# Fitting a minibinder to the strands of a ZrgA zinc uptake protein

A protein surface that mixes oily and polar side chains poses an awkward problem. Covering the oily groups releases water and generally favors association, but any polar group covered along with them loses its water too and needs a new partner. The target here, a ZrgA family zinc uptake protein from Alteromonadaceae, offers such a surface: strands in which leucine, isoleucine and alanine lie among glutamines and charged residues.

The target sequence, which may be one domain of the protein, is: MFRRGLLMAFLCLSCQAVVAQKHVHGDGQLLIAQDQQQWQFQFILPAADLLGFEYVPESAEQKEKLKSIVSKIENVEEMIRLPRYCTLVSMSHSLFNLNPQSLESTHSHANKHAITAHVEQGHLREHLDIKITYIFKCKNTPDSAVATVMEWASSLHVLNAQWITNEQQGAVKLKSSSAVIRFGQ

The starting design, a minibinder of 68 residues, is: MDEELKKAIEIAEKFPEENGEDFEDYKTEIFYFPSSKSFVFFLMHNKNNPILRIKKGGIIIPFTLFLN

This is the structural model for those sequences.
Amino acid sequence: MFRRGLLMAFLCLSCQAVVAQKHVHGDGQLLIAQDQQQWQFQFILPAADLLGFEYVPESAEQKEKLKSIVSKIENVEEMIRLPRYCTLVSMSHSLFNLNPQSLESTHSHANKHAITAHVEQGHLREHLDIKITYIFKCKNTPDSAVATVMEWASSLHVLNAQWITNEQQGAVKLKSSSAVIRFGQ
Amino acid sequence: MDEELKKAIEIAEKFPEENGEDFEDYKTEIFYFPSSKSFVFFLMHNKNNPILRIKKGGIIIPFTLFLN
Repeated sequence: MFRRGLLMAFLCLSCQAVVAQKHVHGDGQLLIAQDQQQWQFQFILPAADLLGFEYVPESAEQKEKLKSIVSKIENVEEMIRLPRYCTLVSMSHSLFNLNPQSLESTHSHANKHAITAHVEQGHLREHLDIKITYIFKCKNTPDSAVATVMEWASSLHVLNAQWITNEQQGAVKLKSSSAVIRFGQ
Repeated sequence: MDEELKKAIEIAEKFPEENGEDFEDYKTEIFYFPSSKSFVFFLMHNKNNPILRIKKGGIIIPFTLFLN
């Protein structure tokens, strides 16, 4: 009779643990979806951990850093490695919103309040996220992937990887010393 | 908008409410697969929580939380 009461208490504790989840500096997300031969990898990374800043770059050093990071993410091997039977079909990223030329073009006809609000929002947002999406076509089903971003993004302490494939679903928390995602586990 | 996509969005919007939670505490990421016309939904509470997969022409089992 008392064992049912213990189960209810454990369920309540589990709910409290879920509510206690919080955002931590250095935490990124990797979402992996597969249907048939198409695989989609989406990184959701804090801009501070990827760039070292969360605003429109102002200094020459920050502009060079942005260019360097854009170059890295446009080379898919710097972010994710799959078996050779997987080929990249397309990629996209949200770093466009940090490009000074894009921002300047947007504001050429905009009022000053829009510019101020954008800067204020950037300063008020502690964790501006950068989204990067890679789409692959795989002739065979890979058993694993390597999140090579963990090998160079030293400020990215944890990458929370989640996957939903045709056969399996799962999650793993990757740390700087472990970059392998095994879909079967 | 595809009718199956509308249904999938409605399910994803109701999921937090059916579990006594606020939908605004969730982020949704949607992946579209043109070849099969299917969708994969990641419905995440504070970036770490529940996943719902919906495929056009089929039913996909809801994903159980197991990140801690």

All structures here are computed, and every effect on binding is judged from those models rather than measured.

At the start, the binder's first strand lays Phe31 over the target's Leu31, Ala33, Gln40 and Gln42, while binder Glu29 and Lys27 form salt bridges with target Lys131 and Asp129. The second strand adds nonpolar contacts through Val40, Phe42 and Met44, and the third brings Ile51 and Arg53 against target Ile164. Each round makes one substitution in the working design, the best so far, and is compared with it.

## The first strand and the periphery

Round 1 changes binder Tyr32 to Phe, and predicted recognition of the target continues essentially unaltered. This first-strand residue hydrogen bonds to target Gln40 through its backbone, so the bond survives removal of the side-chain hydroxyl. The pose shifts, bringing binder Pro50 against target Gln162 and taking binder Phe42 off target Ile32. The hydroxyl appears dispensable, and the working design keeps Tyr32.

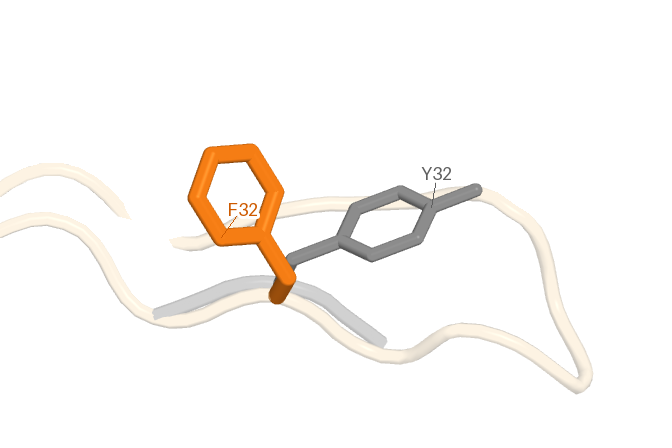
Tyr32 to Phe, with the old side chain in gray and the new one in orange; target residues, blue in these close-ups, are too distant to appear here. These views use one predicted model apiece and draw its polar contacts as dashes; the text counts only contacts that most of the models share.

For round 2, binder Asp2 to Glu, the prediction is no real change in binding. The substitution lengthens an acidic side chain in the first helix, but neither version makes a lasting contact with the target. Asp2 stays.

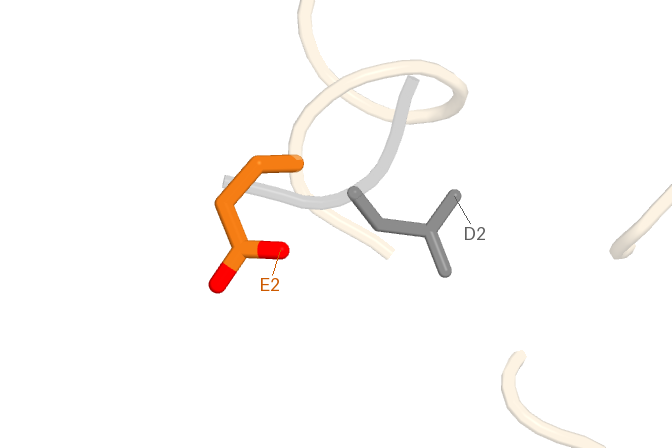
Asp2 to Glu, with no target residue near enough to be drawn.

Round 3 takes binder Asn48 to Ile, and the modelled hold on the target becomes tighter. Neither residue touches the target consistently from this loop position, so direct contacts do not explain the gain. As the pose adjusts, binder Asn49 settles against target Gln162, binder Phe42 trades target Ile164 for Ala33, and binder Ser36's neighbor along the chain, Ser38, loses its hydrogen bond to target Asp35. A branched, nonpolar side chain may shape the loop differently and so reseat nearby residues. Ile48 enters the working design.

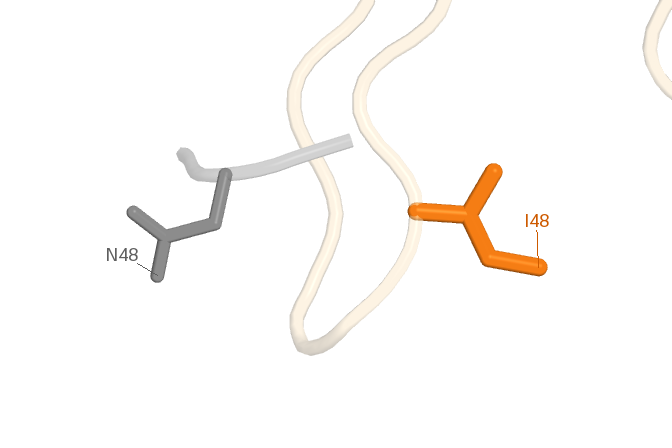
Asn48 to Ile, with the old binder superposed on the new pose and no target residue within drawing range.

In round 4, binder Glu17 to Asp is computed to leave binding about level. This helix position keeps its charge and has no stable target partner at either length, so the interface has little reason to respond. Glu17 is retained.

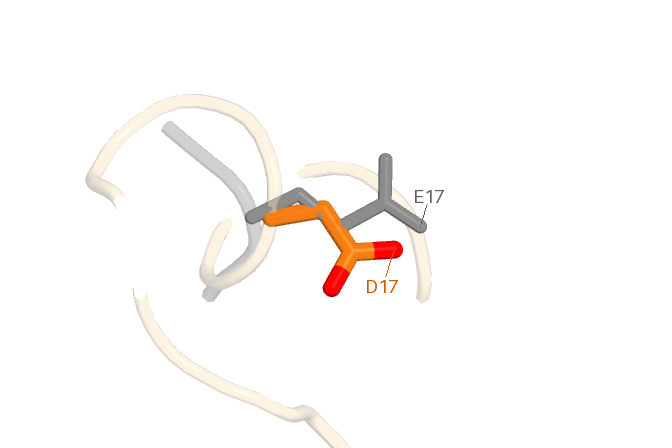
Glu17 to Asp, with the old binder overlaid on the new pose and no target residue close enough to show.

## The aromatic center and a neighboring loop

When round 5 changes binder Phe42 to Tyr, predicted recognition stays much the same. Phenylalanine in the second strand rests on target Leu31, Ala33 and Gln162. Tyrosine rests on Leu31, Ile32, Gln162 and Ile164, and adds hydrogen bonds to the target backbone at Ile32, Gln162, Trp163 and Ile164. Elsewhere, binder Arg53 gains a salt bridge with target Asp35, while binder Asn49 stops packing against target Gln162.

Why does so much new bonding bring no clear benefit? A hydroxyl must shed water to enter an interface, and its new bonds may only repay that cost. The working design keeps Phe42.

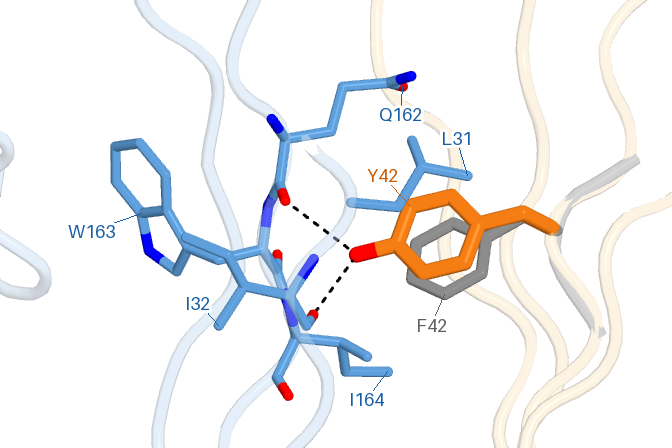
Phe42 to Tyr beside target Leu31, Ile32, Gln162, Trp163 and Ile164, with the old binder superposed on the new pose.

For round 6, binder Phe42 to Met, the predicted result is a large loss of binding. Methionine still reaches target Leu31 and Gln162, but exchanges Ala33 for Trp163. In the shifted pose, binder Ser38 recovers its bond to target Asp35, binder Ile51 meets target Gln169, and binder Lys27 loses its salt bridge with target Asp129.

Since phenylalanine and tyrosine perform alike, the likely requirement is their shared ring. A broad, rigid face can cover this part of the target's strands in a way that a narrow, flexible chain apparently cannot. Methionine is not adopted.

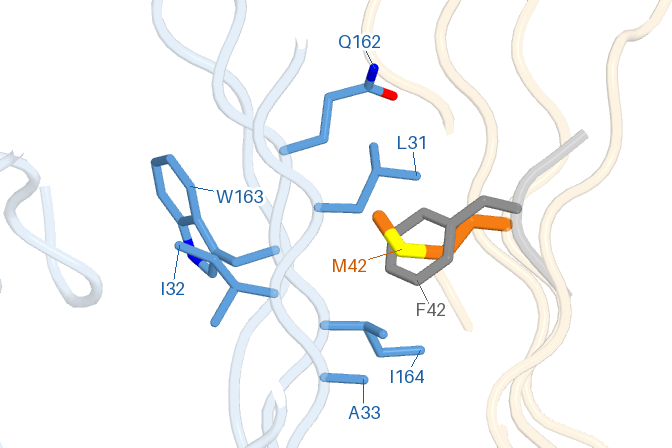
Phe42 to Met among target Leu31, Ile32, Ala33, Gln162, Trp163 and Ile164.

Round 7 changes binder Phe31 to Met, and the modelled grip is neither appreciably tighter nor looser. In the first strand, methionine preserves the packing on target Leu31, Ala33 and Gln40 while giving up Gln42. Binder Val40 also parts from target Ile164. The exchange that is so costly at position 42 is tolerated here, which suggests that position 31 needs nonpolar bulk more than a ring. Phe31 remains.

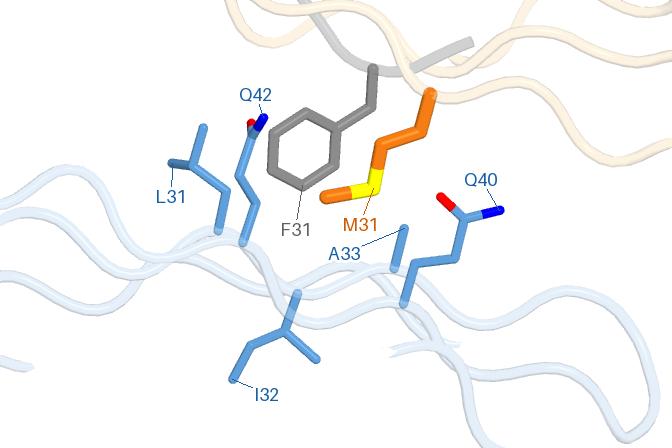
Phe31 to Met against target Leu31, Ile32, Ala33, Gln40 and Gln42.

In round 8, binder Asn49 to Thr gives a flat result for computed binding. Both small polar residues hydrogen bond to target Gln162 and lie against it, so a hydroxyl seems able to stand in for the amide in this loop. Binder Phe42 loses contact with target Ala33, and binder Arg53 loses its bond to the backbone of target Thr165, without evident penalty. Asn49 stays.

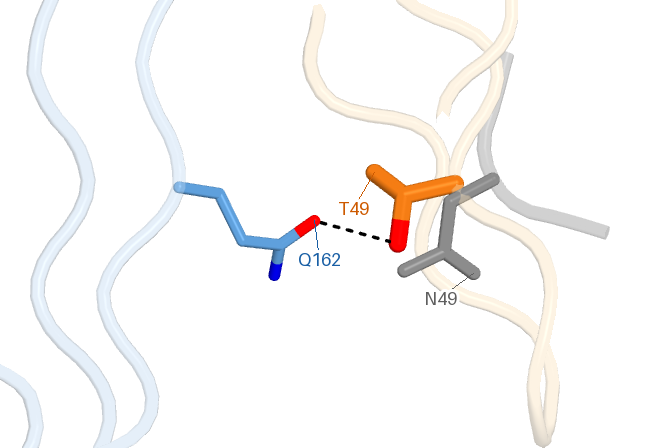
Asn49 to Thr next to target Gln162, with the old binder overlaid on the new pose.

## The flank near the target's amino-terminal segment

With binder Glu24 changed to Asp in round 9, recognition is expected to continue as before. The glutamate, in a loop, only grazes target Phe10, and the shorter aspartate has no persistent contact. A glancing touch between an acid and an aromatic ring probably contributes little. The working design keeps Glu24.

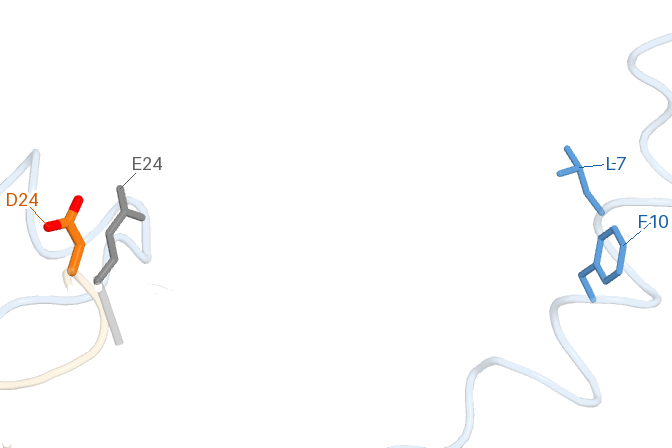
Glu24 to Asp near target Leu7 and Phe10.

For round 10, binder Glu13 to Met, the prediction is again little change. Glutamate in the first helix brushes target Leu6. Methionine might seem a better match for leucine, yet it finds no regular partner. Meanwhile, binder Phe31 picks up target Ile32, and the salt bridge from binder Lys27 to target Asp129 disappears. Glu13 is retained.

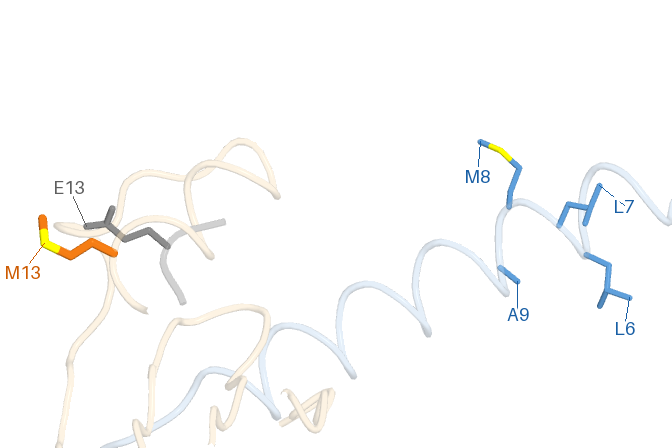
Glu13 to Met near target Leu6, Leu7, Met8 and Ala9.

Round 11 takes binder Lys27 to Asp, and the predicted hold on the target tightens. Reversing this first-strand charge removes the salt bridge with target Asp129, and in the adjusted pose the aspartate lies against target Lys22 instead. No new salt bridge is modelled, although a negative charge near that lysine plausibly helps. Exposed ion pairs compete with water and are often worth little, which may explain why the old one can be spared. Asp27 joins Ile48 in the working design.

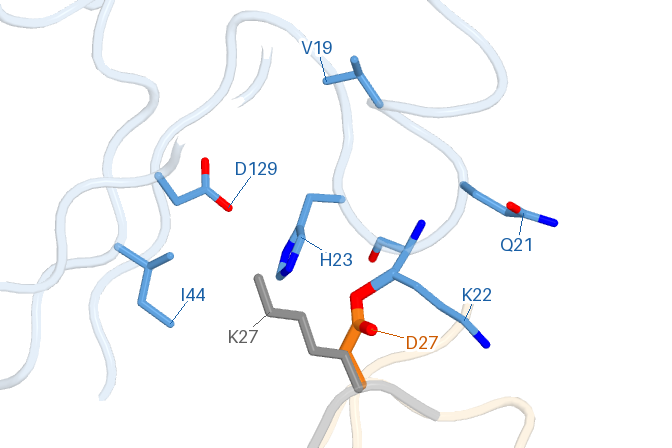
Lys27 to Asp with target Val19, Gln21, Lys22, His23, Ile44 and Asp129.

In round 12, binder His45 to Ser comes out positive for computed binding. Neither side chain has a sustained target contact from this loop just beyond the second strand. The pose moves, and binder Phe31 now packs against target Ile32. A smaller residue may let the strands seat more comfortably, but the contacts do not settle the cause, since the same Ile32 contact appears in round 10 without benefit. Ser45 is carried forward with Asp27 and Ile48.

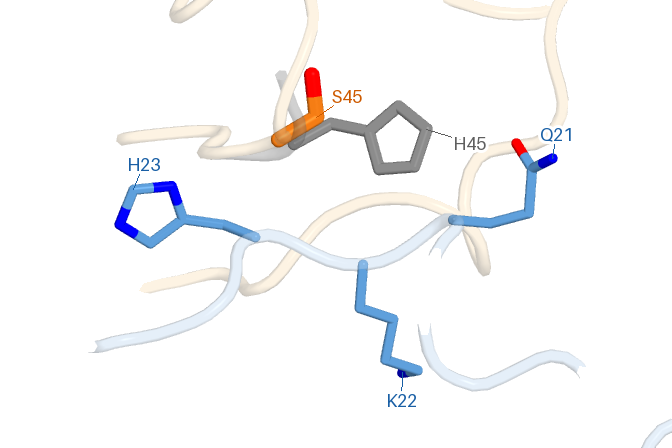
His45 to Ser near target Gln21, Lys22 and His23, with the old binder superposed on the new pose.

## The tail and the inner strands

When round 13 changes binder Phe63 to Thr, predicted recognition is largely unaffected. The ring in the binder's tail leans on target Gln169, whereas threonine makes no lasting contact. Binder Phe31 also leaves target Ile32, and binder Asn49 loses its hydrogen bond to target Gln162. This peripheral ring appears far less important than the one at position 42. Phe63 nevertheless stays, as threonine offers no gain.

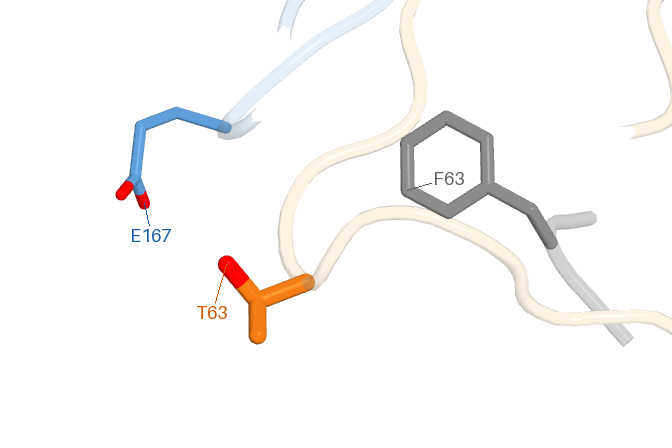
Phe63 to Thr near target Glu167, with the old binder overlaid on the new pose.

For round 14, binder Ile51 to Gln, the predicted result is a loss of binding. Isoleucine in the third strand packs against target Ile164. Glutamine gives this up for hydrogen bonds to target Gln162 and Gln169, while binder Phe42 moves onto Ile164.

The Phe31 contact with target Ile32 and the Asn49 bond to target Gln162 also vanish, but round 13 loses both at no clear cost. The likelier cause is therefore position 51 itself, where bonds between amides that water already serves well may not compensate for lost nonpolar packing. Ile51 is kept.

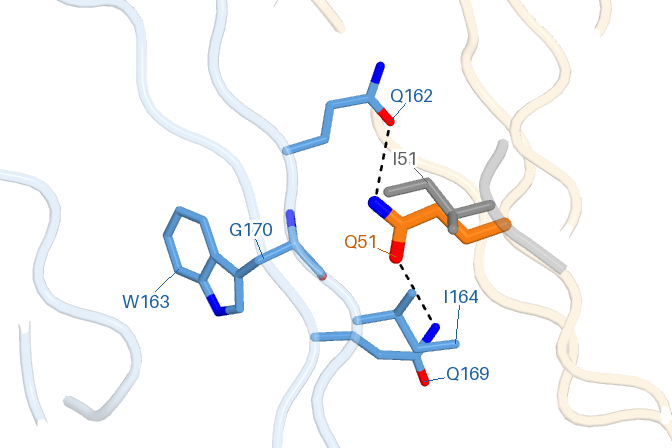
Ile51 to Gln beside target Gln162, Trp163, Ile164, Gln169 and Gly170, with the old binder superposed on the new pose.

Round 15 changes binder Met44 to Leu, and the modelled grip is about the same. Both residues pack from the second strand onto target Leu31, though binder Phe31 slips off target Ile32. Similar size and hydrophobicity seem sufficient here, branched or not. Met44 remains.

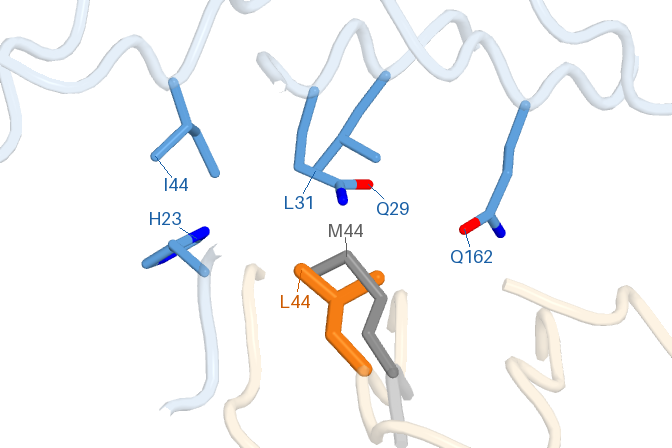
Met44 to Leu with target His23, Gln29, Leu31, Ile44 and Gln162.

In round 16, binder Thr64 to Ser is computed to be roughly neutral for binding. Threonine in the tail has no regular target contact, and serine only skims target Gln168 and Gln169. Binder Phe31 again loses target Ile32 as the pose shifts, with little apparent consequence. Thr64 stays.

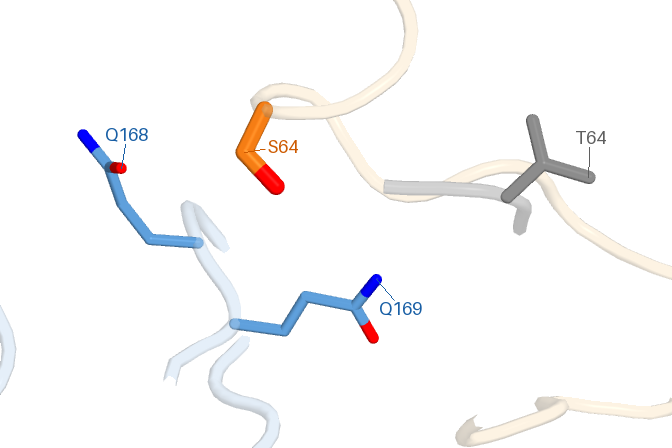
Thr64 to Ser near target Gln168 and Gln169.

## What the target asks of a binder

The best design overall is the one from round 12, combining Asn48 to Ile, Lys27 to Asp and His45 to Ser. It is predicted to bind far better than the starting design, and its interface is modelled with confidence.

Its sequence is: MDEELKKAIEIAEKFPEENGEDFEDYDTEIFYFPSSKSFVFFLMSNKINPILRIKKGGIIIPFTLFLN

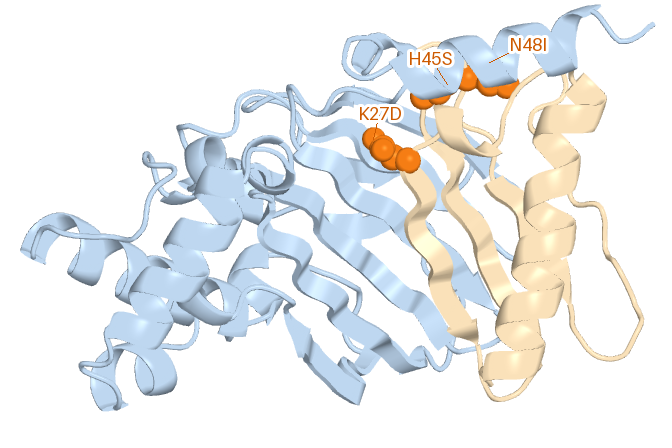
The final complex, with the target in pale blue, the binder in pale orange and the side chains that differ from the start as orange spheres.

The predictions favor nonpolar cover for target Leu31, Ile32, Ala33 and Ile164, supplied by binder positions 31, 40, 42, 44 and 51. They favor an aromatic ring at 42, either Phe or Tyr, and isoleucine over glutamine at 51. Position 31 accepts Phe or Met, and 44 accepts Met or Leu.

Around this core, a small polar residue at binder position 49 suits target Gln162, and the backbone at 32 bonds to target Gln40 with either Tyr or Phe. Binder Glu29 pairs with target Lys131, binder Phe33 spans target Ala33 to Gln40, binder Ser36 bonds to target Asp35, and binder Arg53 bonds to the target backbone at Gln34 and Thr165. These four positions, like Val40, are never varied, so their requirements remain untested.

At the margins, the models prefer Asp at 27, Ser at 45 and Ile at 48, the last two apparently acting indirectly, and are indifferent to the helix and tail substitutions tried. They argue against replacing the ring at 42 with a flexible chain, trading the packing at 51 for hydrogen bonds, or assuming that an added polar contact will strengthen binding.